# Designing a nanobody against a DUF3224 domain-containing protein

Target sequence: MRIQCEGWWQQEFLGKQAMEPLSLDFRDGAISGSGRDVVGPFTMTGMIREGSVAIDKQYVGQHSARYLGQFDGEGSMQGTWHIGTMTGPWMIYLRGKNAAGADVADVRIVGE

Starting nanobody, numbered sequentially rather than by an antibody scheme: EVQLVESGGGLVQAGGSLRLSCVASGITSPPLLMAWYRQPPGNERDWVATIFARATRYADSVKGRFTVSRDNAKNTLYLQMNSLEPEDTATYYCWDEENKIWGQGTLVTVSS

Predicted starting complex, target first:
């Protein structure tokens, strides 16, 4: 199930930075997708299992960040990102439409 | 051992320009997050600008006049300062967030 998402991450000196666009596909607990933010284009690959979220965010031709967190069962995921010793918060909302145009209310099944 | 050495400071007339350099040595890879701070005579050290990968942010007092950049091949951070004002007079320091170290500073004096 592919979902157009809204998300952000925060770093102490850069403040909150939007991820827009952000498109994630959820299939059998696997997460895959792509997006863009102030650093540039990136891909995401990861897993959601029993509410726990782990995502590897790879900036194209650049560094990667590890996103660890929780899915709330209601359409948002949040946690902390990590690059070596640096860390900060992130949040992703599953608010967009999927490829079939379904509303955000159907997103509860991504945690299954 | 990681060390940061700033250079490029000096005396400049108001309205002029300077480019500061900060060379990092003793590193195994280019630092991902670096910053410029400044300390006006008799005052505390103030944040000026941050670069995180390709993302940049500036203090309001320097937006549009200062540009932070870097050359990872040379492990060098730059601060291009244009349209300098007497209030920009300070010792300028670079900061490496990963290693939590300061450079020694370079003095910028802007005369009217």
């Amino acid at each position: 199930m592919r979902i157009q998402c809204e998300g952000w991450w925060q770093q102490e000196f850069l403040g909150k930075q939007a991820m827009e666009p952000l498109s994630l596909d959820f299939r059998d607990g696997a997460i895959s997708g792509s997006g863009r933010d102030v650093v540039g284009p990136f891909t995401m690959t990861g897993m959601i299992r029993e509410g726990s979220v782990a995502i590897d965010k790879q900036y194209v031709g650049q560094h990667s960040a590890r996103y660890l967190g929780q899915f709330d069962g209601e359409g948002s995921m949040q946690g902390t990102w990590h690059i070596g010793t640096m860390t900060g918060p992130w949040m992703i909302y599953l608010r967009g439409k999927n490829a079939a145009g379904a509303d955000v209310a159907d997103v509860r099944i991504v945690g299954e | 051992e990681v060390q940061l050495v700033e250079s490029g400071g000096g005396l400049v007339q108001a309205g002029g320009s300077l480019r500061l350099s900060c060379v990092a040595s003793g590193i195994t890879s280019p630092p991902l997050l670096m910053a410029w701070y400044r300390q006006p005579p008799g005052n505390e050290r103030d944040w000026v600008a941050t670069i995180f990968a390709r993302a940049t942010r500036y203090a309001d007092s320097v937006k549009g006049r200062f540009t932070v950049s870097r050359d990872n091949a040379k492990n060098t951070l730059y601060l291009q300062m244009n349209s300098l004002e007497p209030e920009d007079t300070a010792t300028y320091y670079c900061w490496d967030e990963e290693n939590k170290i300061w450079g020694q500073g370079t003095l910028v004096t802007v005369s009217s």

All structures and binding changes here are computed predictions, and none is confirmed by measurement.

## Trial 1

Problem: Is p.Phe52Val + p.Arg54Phe + p.Arg57Ile an upgrade over the starting nanobody, our first baseline?

Solution: No, it is a predicted downgrade, and the baseline stays. In the binder's CDR2 loop, Phe52 rests against target Trp9, Gln11, Leu14, Trp81, Ile83 and Met86, while Arg54 and Arg57 hydrogen-bond to target Gln62 and the Phe13 backbone, respectively. The variant cannot be placed reliably, but valine plausibly covers less of that largely hydrophobic patch, and neither arginine's replacement can form side-chain hydrogen bonds.

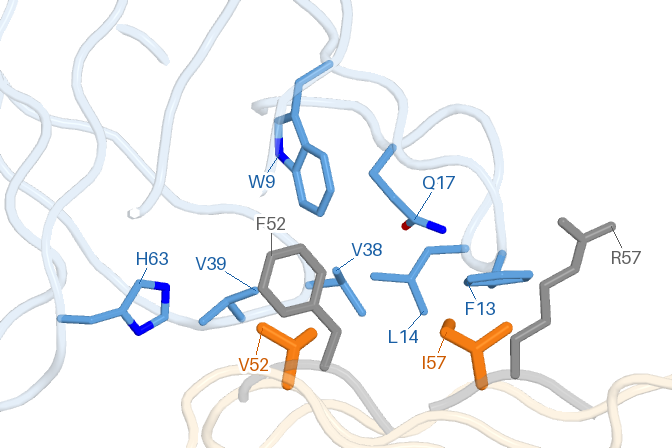
Binder p.Phe52Val + p.Arg57Ile near target Trp9, Phe13 and Leu14, with old side chains gray, new ones orange and target residues blue. Here and below, any dashes link polar atoms that lie close in one sampled model; a bond that most other predictions lack is treated as absent in the text.

## Trial 2

Problem: How does p.Thr50Val + p.Glu97Ile change affinity?

Solution: Predicted affinity rises, making this the new baseline. At CDR2 position 50, valine swaps a hydroxyl for a methyl beside target Phe13. In CDR3, Glu97 touches target Met86 but sits near the like-charged Glu12; isoleucine removes that charge and meets Phe13 instead, as does binder Trp95. More hydrophobic surroundings for this ring may help, though neither substitution is tested alone.

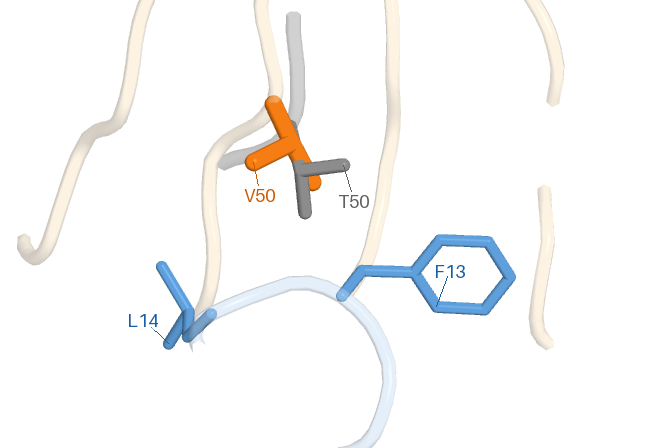
Binder p.Thr50Val with target Phe13 and Leu14.

## Trial 3

Problem: Does p.Leu33Val + p.Phe52Leu + p.Arg54Phe hurt binding?

Solution: Yes, predicted binding suffers badly, so the baseline stands. Leu33 in CDR1 normally contacts target Gln11 and Met86, both also touched by binder Phe52. Shrinking the two may leave a gap, while position 54 loses its polarity beside target Gln62. No dependable model of the complex is available to check this.

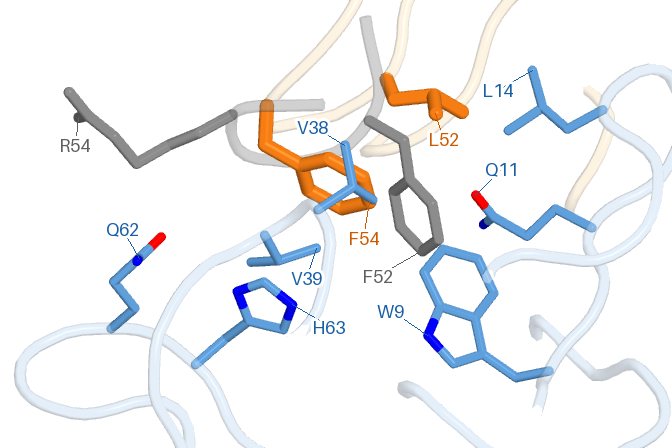
Binder p.Phe52Leu + p.Arg54Phe with target Trp9, Leu14 and Gln62.

## Trial 4

Problem: Is the nanobody a worse binder after p.Leu32Phe + p.Phe52Ile?

Solution: Yes, it is predicted to bind far worse and is dropped. Binder Leu32, in CDR1, lies against target His63 and Met86. A ring there might crowd them, while isoleucine at 52 lacks a flat face for the target's tryptophans. The variant's placement is too uncertain to tell.

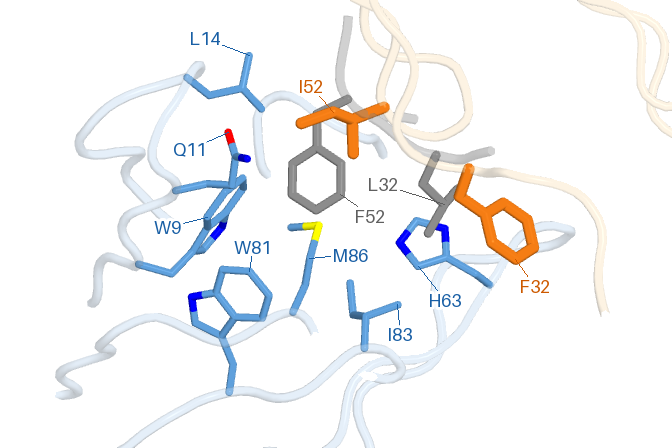
Binder p.Leu32Phe + p.Phe52Ile with target Trp9, His63, Trp81 and Met86.

## Trial 5

Problem: Is p.Phe52Leu + p.Ile97Glu likely to make the binder stickier?

Solution: No, predicted binding is about the same, and the baseline remains. Of phenylalanine's target partners, Leu52 keeps only Leu14, which binder Val50 now also reaches. Glu97 returns to target Met86, near Glu12. The contacts do not explain why so much lost packing costs so little.

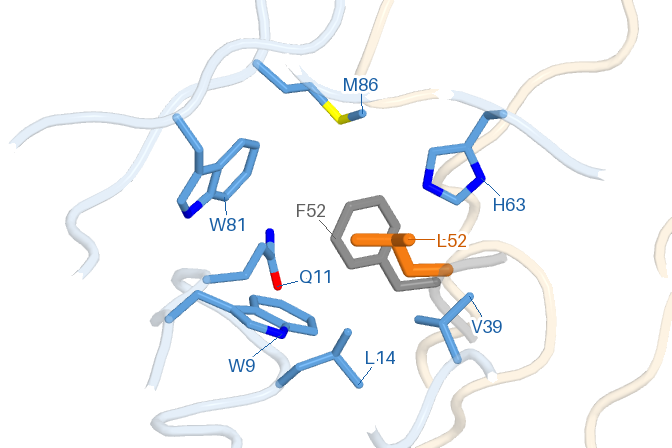
Binder p.Phe52Leu with target Trp9, Leu14 and Trp81.

## Trial 6

Problem: Is binding better after p.Ala53Leu + p.Thr56Ile + p.Arg57Lys, or not?

Solution: Better, by prediction, and all three CDR2 substitutions enter the baseline. Ala53 reaches only target Val39, whereas leucine also meets Tyr59 and His63. Ile56 has no consistent target contact, and Lys57 only grazes target Leu14, losing arginine's hydrogen bond to Phe13. Fuller hydrophobic packing at 53 is the likeliest benefit, although it is not isolated.

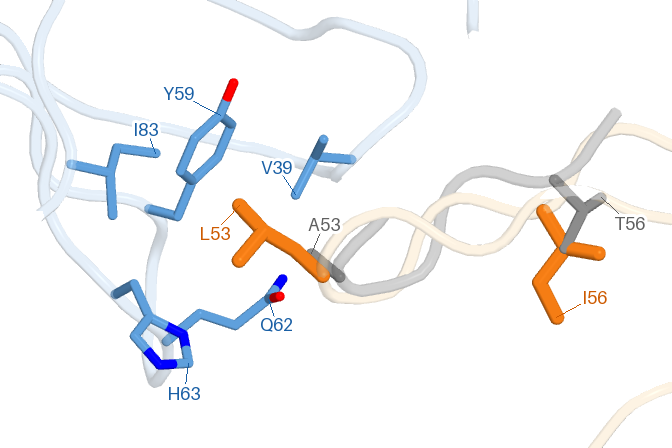
Binder p.Ala53Leu + p.Thr56Ile with target Val39, Tyr59 and His63.

## Trial 7

Problem: Does p.Leu53Asp + p.Arg54Gly + p.Asn99Arg upgrade the baseline?

Solution: No, it is a large predicted downgrade and is discarded. Without a trustworthy bound structure, reasons are tentative: aspartate brings charge to where leucine meets target Val39 and Tyr59, and glycine removes the side chain that hydrogen-bonds to target Gln62. Asn99, in CDR3, has no steady contact to lose.

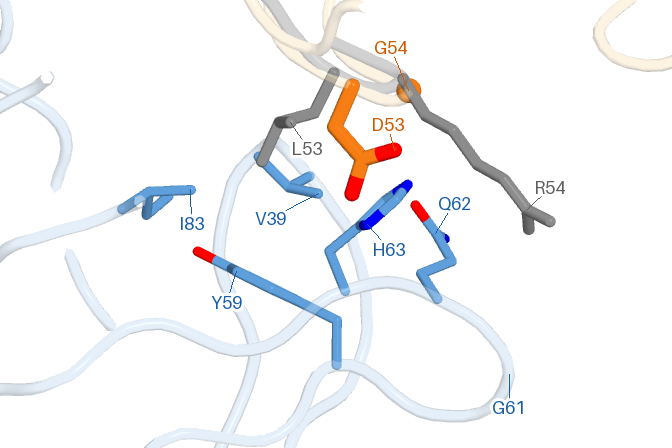
Binder p.Leu53Asp + p.Arg54Gly with target Val39, Tyr59 and Gln62.

## Trial 8

Problem: What does p.Leu33Tyr + p.Arg54Tyr + p.Ile97Ser do to affinity?

Solution: Computed affinity falls sharply, so the baseline holds. The new contacts cannot be assigned. Tyr33 may be too bulky beside target Gln11 and Met86, Tyr54 may miss arginine's hydrogen bond to target Gln62, and Ser97 offers little hydrophobic surface to target Phe13.

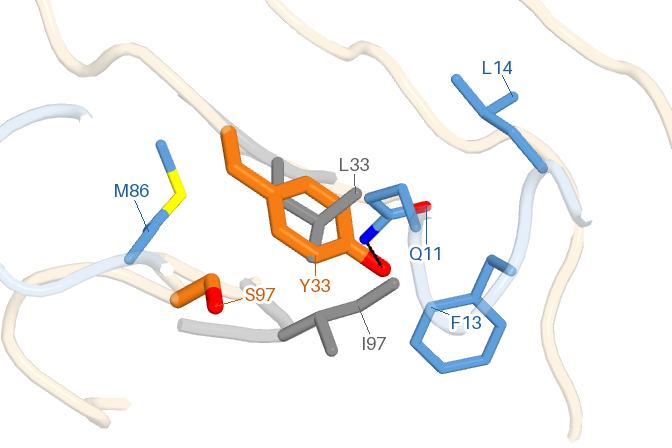
Binder p.Leu33Tyr + p.Ile97Ser with target Gln11, Phe13 and Met86.

## Trial 9

Problem: Would p.Leu32Val + p.Ile97Glu + p.Asn99Arg harm binding?

Solution: No, it is predicted to help, and it becomes the baseline. Val32 trades target His63 for Ile83 and keeps Met86. Glu97 leaves target Phe13 for Met86, despite nearby Glu12, and Arg99 makes no lasting contact. Binder Lys57 and Glu98 gain hydrogen bonds to the backbones of target Phe13 and Thr85, respectively. The smaller valine may let the loops settle differently, but credit belongs to the set.

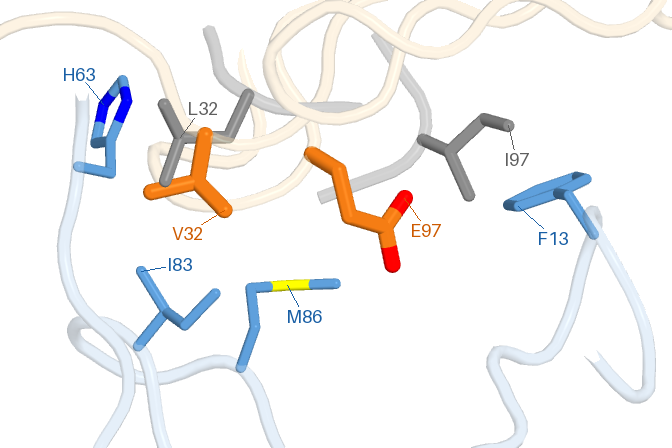
Binder p.Leu32Val + p.Ile97Glu with target Phe13, His63, Ile83 and Met86.

## Trial 10

Problem: Does p.Val32Leu + p.Leu53Ala give a worse binder than the baseline?

Solution: Yes, modelled binding is far worse, and neither substitution is kept. Leu32 adds target His63, but Ala53 loses target Tyr59 and Ile83 and only brushes Val39, Gln62 and His63. Binder Phe52 also parts from target Trp81, and the hydrogen bond to target Thr85 disappears. Bulk at 32 apparently cannot replace bulk at 53.

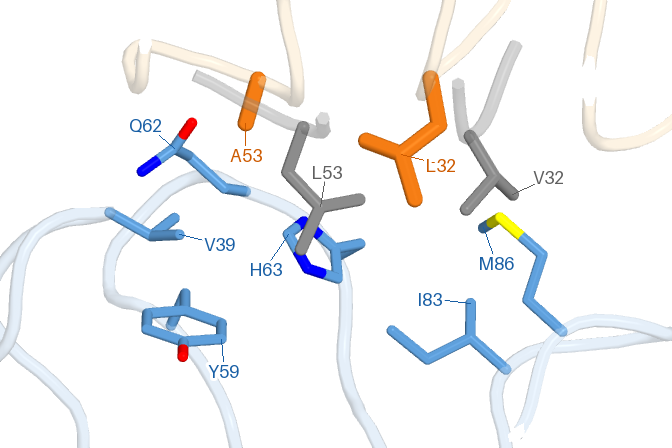
Binder p.Val32Leu + p.Leu53Ala with target Val39, Tyr59, His63 and Ile83.

## Trial 11

Problem: Should p.Val32Leu + p.Val50Thr + p.Leu53Asp make the binder stickier?

Solution: No, it is expected to be much less sticky, and the baseline stays. Asp53 gains a hydrogen bond to target His63 but loses Tyr59 and Ile83. Leu32 again reaches that histidine, and Thr50 still touches target Phe13. The new bond may not repay the lost packing and the cost of partly burying a charge.

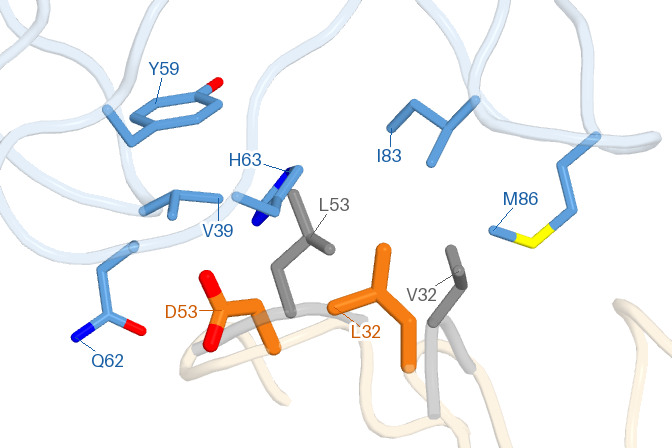
Binder p.Val32Leu + p.Leu53Asp with target Tyr59, His63 and Ile83.

## Trial 12

Problem: Does binding improve with p.Val50Thr + p.Leu53Ala, or not?

Solution: It does not; predicted binding is far worse, and the pair is rejected. Thr50 keeps target Phe13, while Ala53 retains only target Val39. Binder Leu33 loses target Phe13, and the bond to target Thr85 goes too. With binder Val32 retained, this strengthens the case for Leu53, though position 50 may contribute.

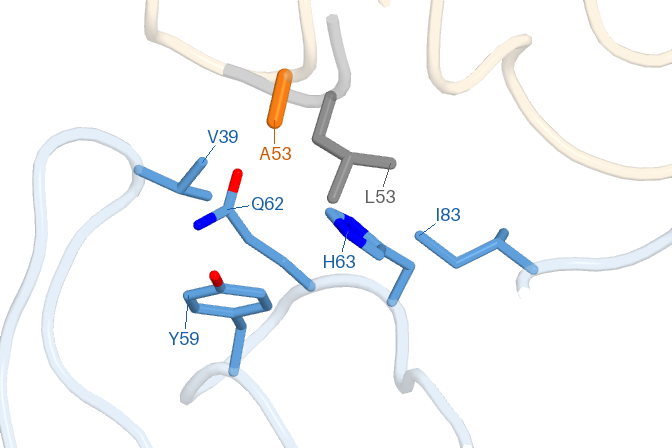
Binder p.Leu53Ala with target Val39, Tyr59, His63 and Ile83.

## Trial 13

Problem: Is p.Phe52Leu + p.Leu53Ala + p.Lys57Ser a step up from the baseline?

Solution: No, it is a predicted step down and is set aside. Leu52 holds target Trp9 and Leu14 and adds Val39, but gives up Gln11 and Trp81. Ala53 again reaches only Val39 on the target. Ser57 preserves lysine's contacts, so reduced bulk at 52 and 53 seems the likelier cause.

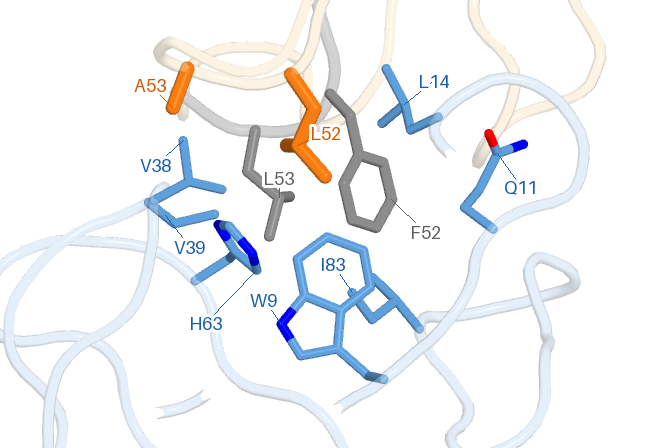
Binder p.Phe52Leu + p.Leu53Ala with target Trp9, Gln11, Leu14 and Val39.

## Trial 14

Problem: How does affinity respond to p.Phe52Trp + p.Ala55Met?

Solution: It drops steeply in the prediction, leaving the baseline unchanged. Trp52 loses target Gln11 and Trp81 but gains Val39, Ile83, Met86 and a hydrogen bond to His63. Met55, in CDR2, keeps target Val38 and Val39, adding Leu14 and a backbone hydrogen bond with Val38. These gains do not explain the result. The larger residues may displace their neighbors: binder Arg54 leaves target Gln62 and approaches the like-charged Arg36, and the bond to target Thr85 is lost.

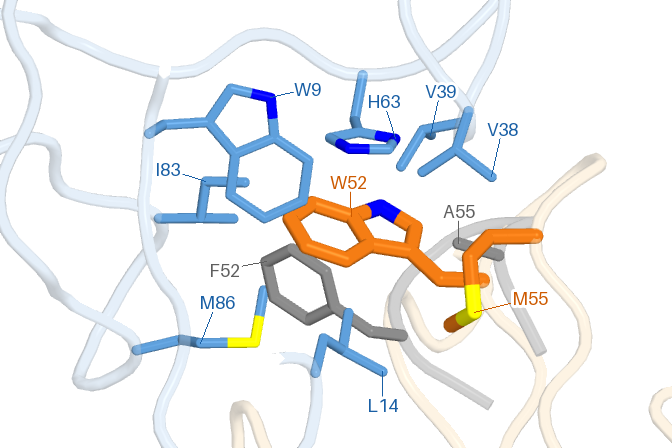
Binder p.Phe52Trp + p.Ala55Met with target Trp9, Val38, Val39 and His63.

## Trial 15

Problem: Does binding suffer with p.Phe52Glu + p.Ala55Trp + p.Lys57Trp?

Solution: Yes, the predicted loss is large, and nothing carries forward. No convincing bound arrangement emerges. Glu52 would bring charge into the target's Trp9 and Trp81 patch, while the tryptophans may not fit where binder Ala55 meets target Val38 and Val39, or where binder Lys57 bonds to target Phe13.

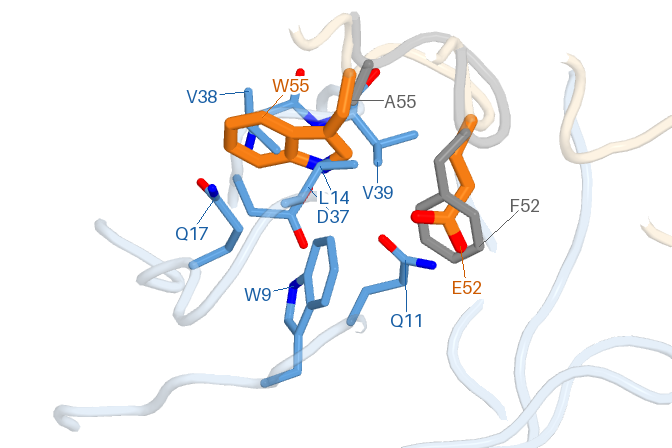
Binder p.Phe52Glu + p.Ala55Trp, overlaid on the earlier design's pose, with target Trp9, Val38 and Val39.

## Trial 16

Problem: Is the binder weaker after p.Leu33Val + p.Arg54Leu + p.Lys57Tyr?

Solution: Yes, it is computed to be much weaker, so the baseline stands. Its position on the target is unresolved. Val33 may fall short of target Phe13 and Met86, Leu54 offers target Gln62 no polar partner, and Tyr57 may not reproduce lysine's bond to the target backbone.

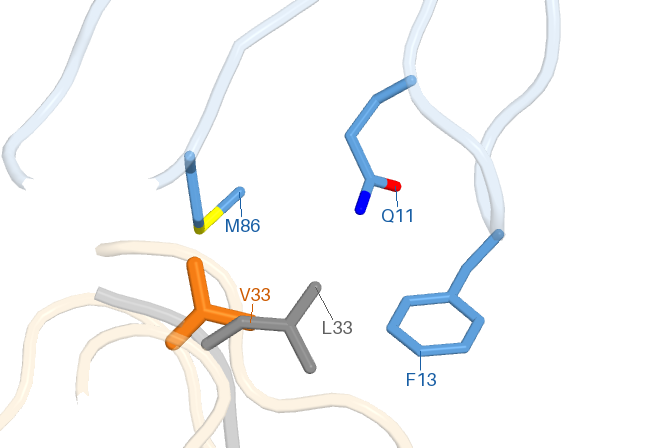
Binder p.Leu33Val with target Gln11, Phe13 and Met86.

## Trial 17

Problem: Is p.Val32Leu + p.Lys57Arg likely to tighten the binder's grip?

Solution: No, the predicted grip is far looser, and the pair is dropped. Leu32 adds target His63 to Ile83 and Met86, Arg57 keeps lysine's contacts, and binder Phe52 regains target Met86. The contacts do not account for the loss, although every return to Leu32 so far accompanies a large decline.

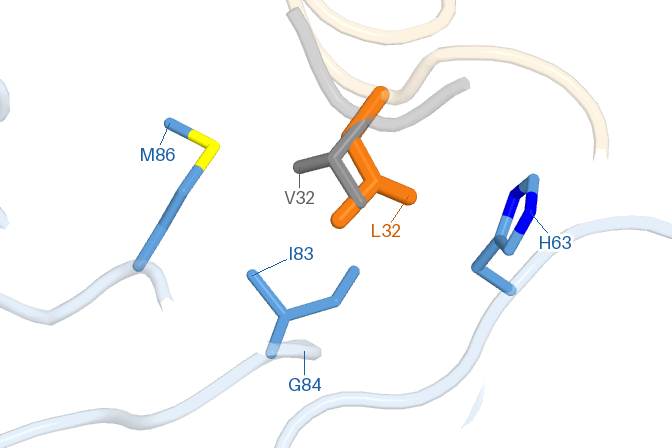
Binder p.Val32Leu with target His63, Ile83 and Met86.

## Trial 18

Problem: Is binding better after p.Phe52Gln + p.Ala55Glu + p.Glu98Lys, or not?

Solution: It is predicted to be far worse, and the baseline remains. The complex cannot be modelled with confidence. Gln52 and Glu55 would set polar groups against largely hydrophobic target surfaces, and Lys98 reverses the charge of the CDR3 residue that hydrogen-bonds to target Thr85.

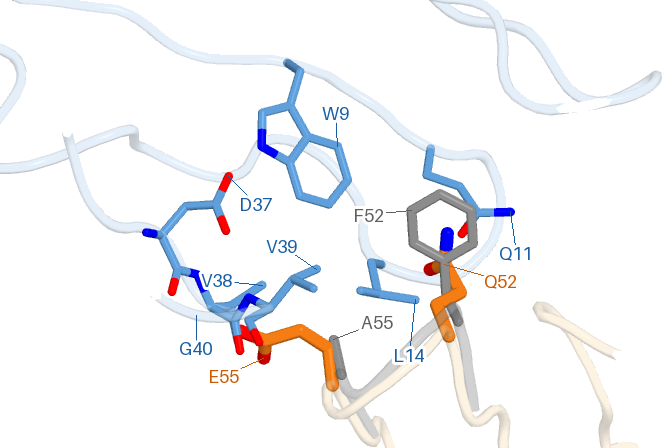
Binder p.Phe52Gln + p.Ala55Glu, overlaid on the earlier design's pose, with target Trp9, Asp37 and Val38.

## Trial 19

Problem: Is p.Phe52Tyr + p.Arg54Lys + p.Ala55Ser an upgrade?

Solution: No, it is a large predicted downgrade and is not kept. The substitutions look conservative, yet no reliable placement results. Hydroxyls near target Trp9, Leu14 and Val38 may be costly to bury, and lysine may suit target Gln62 less well than arginine does.

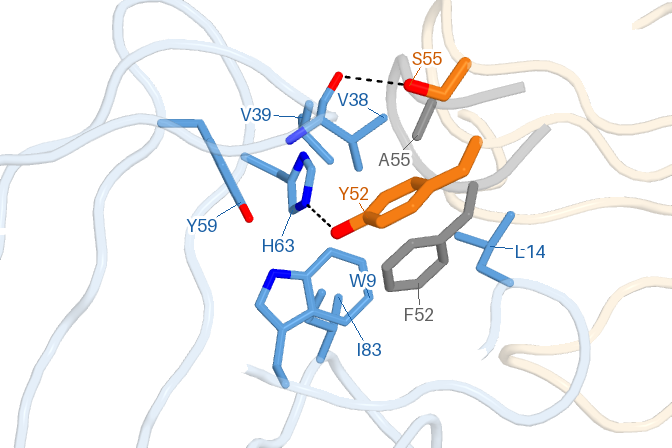
Binder p.Phe52Tyr + p.Ala55Ser with target Trp9, Leu14, Val38 and Val39.

## The best design

The design from trial 9 is the best overall: EVQLVESGGGLVQAGGSLRLSCVASGITSPPVLMAWYRQPPGNERDWVAVIFLRAIKYADSVKGRFTVSRDNAKNTLYLQMNSLEPEDTATYYCWDEERKIWGQGTLVTVSS

It carries p.Leu32Val + p.Thr50Val + p.Ala53Leu + p.Thr56Ile + p.Arg57Lys + p.Asn99Arg, with position 97 back at glutamate. It is predicted to bind far better than the starting nanobody, with moderate confidence in the modelled interface.

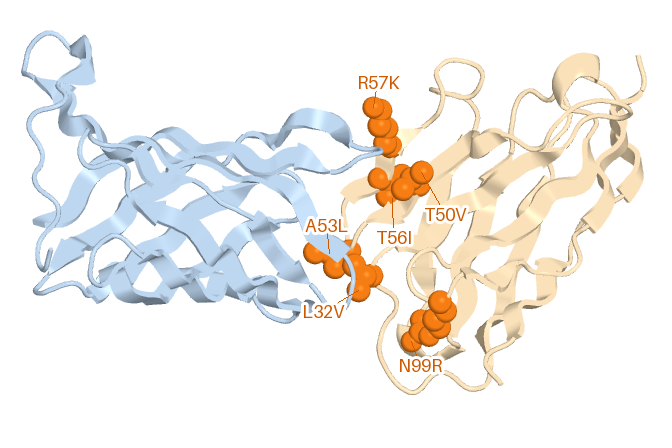
The final complex, with the target pale blue, the binder pale orange and side chains that differ from the start as orange spheres.

## What this target wants from a binder

The predictions favor a closely fitted hydrophobic center in CDR2: Phe52 against target Trp9, Gln11, Leu14 and Trp81, Leu53 against target Val39, Tyr59, His63 and Ile83, and a small Ala55 beside target Val38 and Val39. Around it, they favor a compact Val32 on target Ile83 and Met86, with aliphatic Leu33 and Val50 on target Phe13.

The preferred polar partners are Arg54 for target Gln62, a hydrogen-bond donor such as Lys57 for the backbone of target Phe13, and Glu98 for that of target Thr85. Binder Glu97 is tolerated despite nearby target Glu12.

Because substitutions always come in groups, each preference is an inference. On that footing, the predictions favor designs that avoid shrinking or charging position 53, replacing Leu33 or Arg54, enlarging Val32, or adding polarity or bulk at 52 and 55, even when the larger residues make more contacts.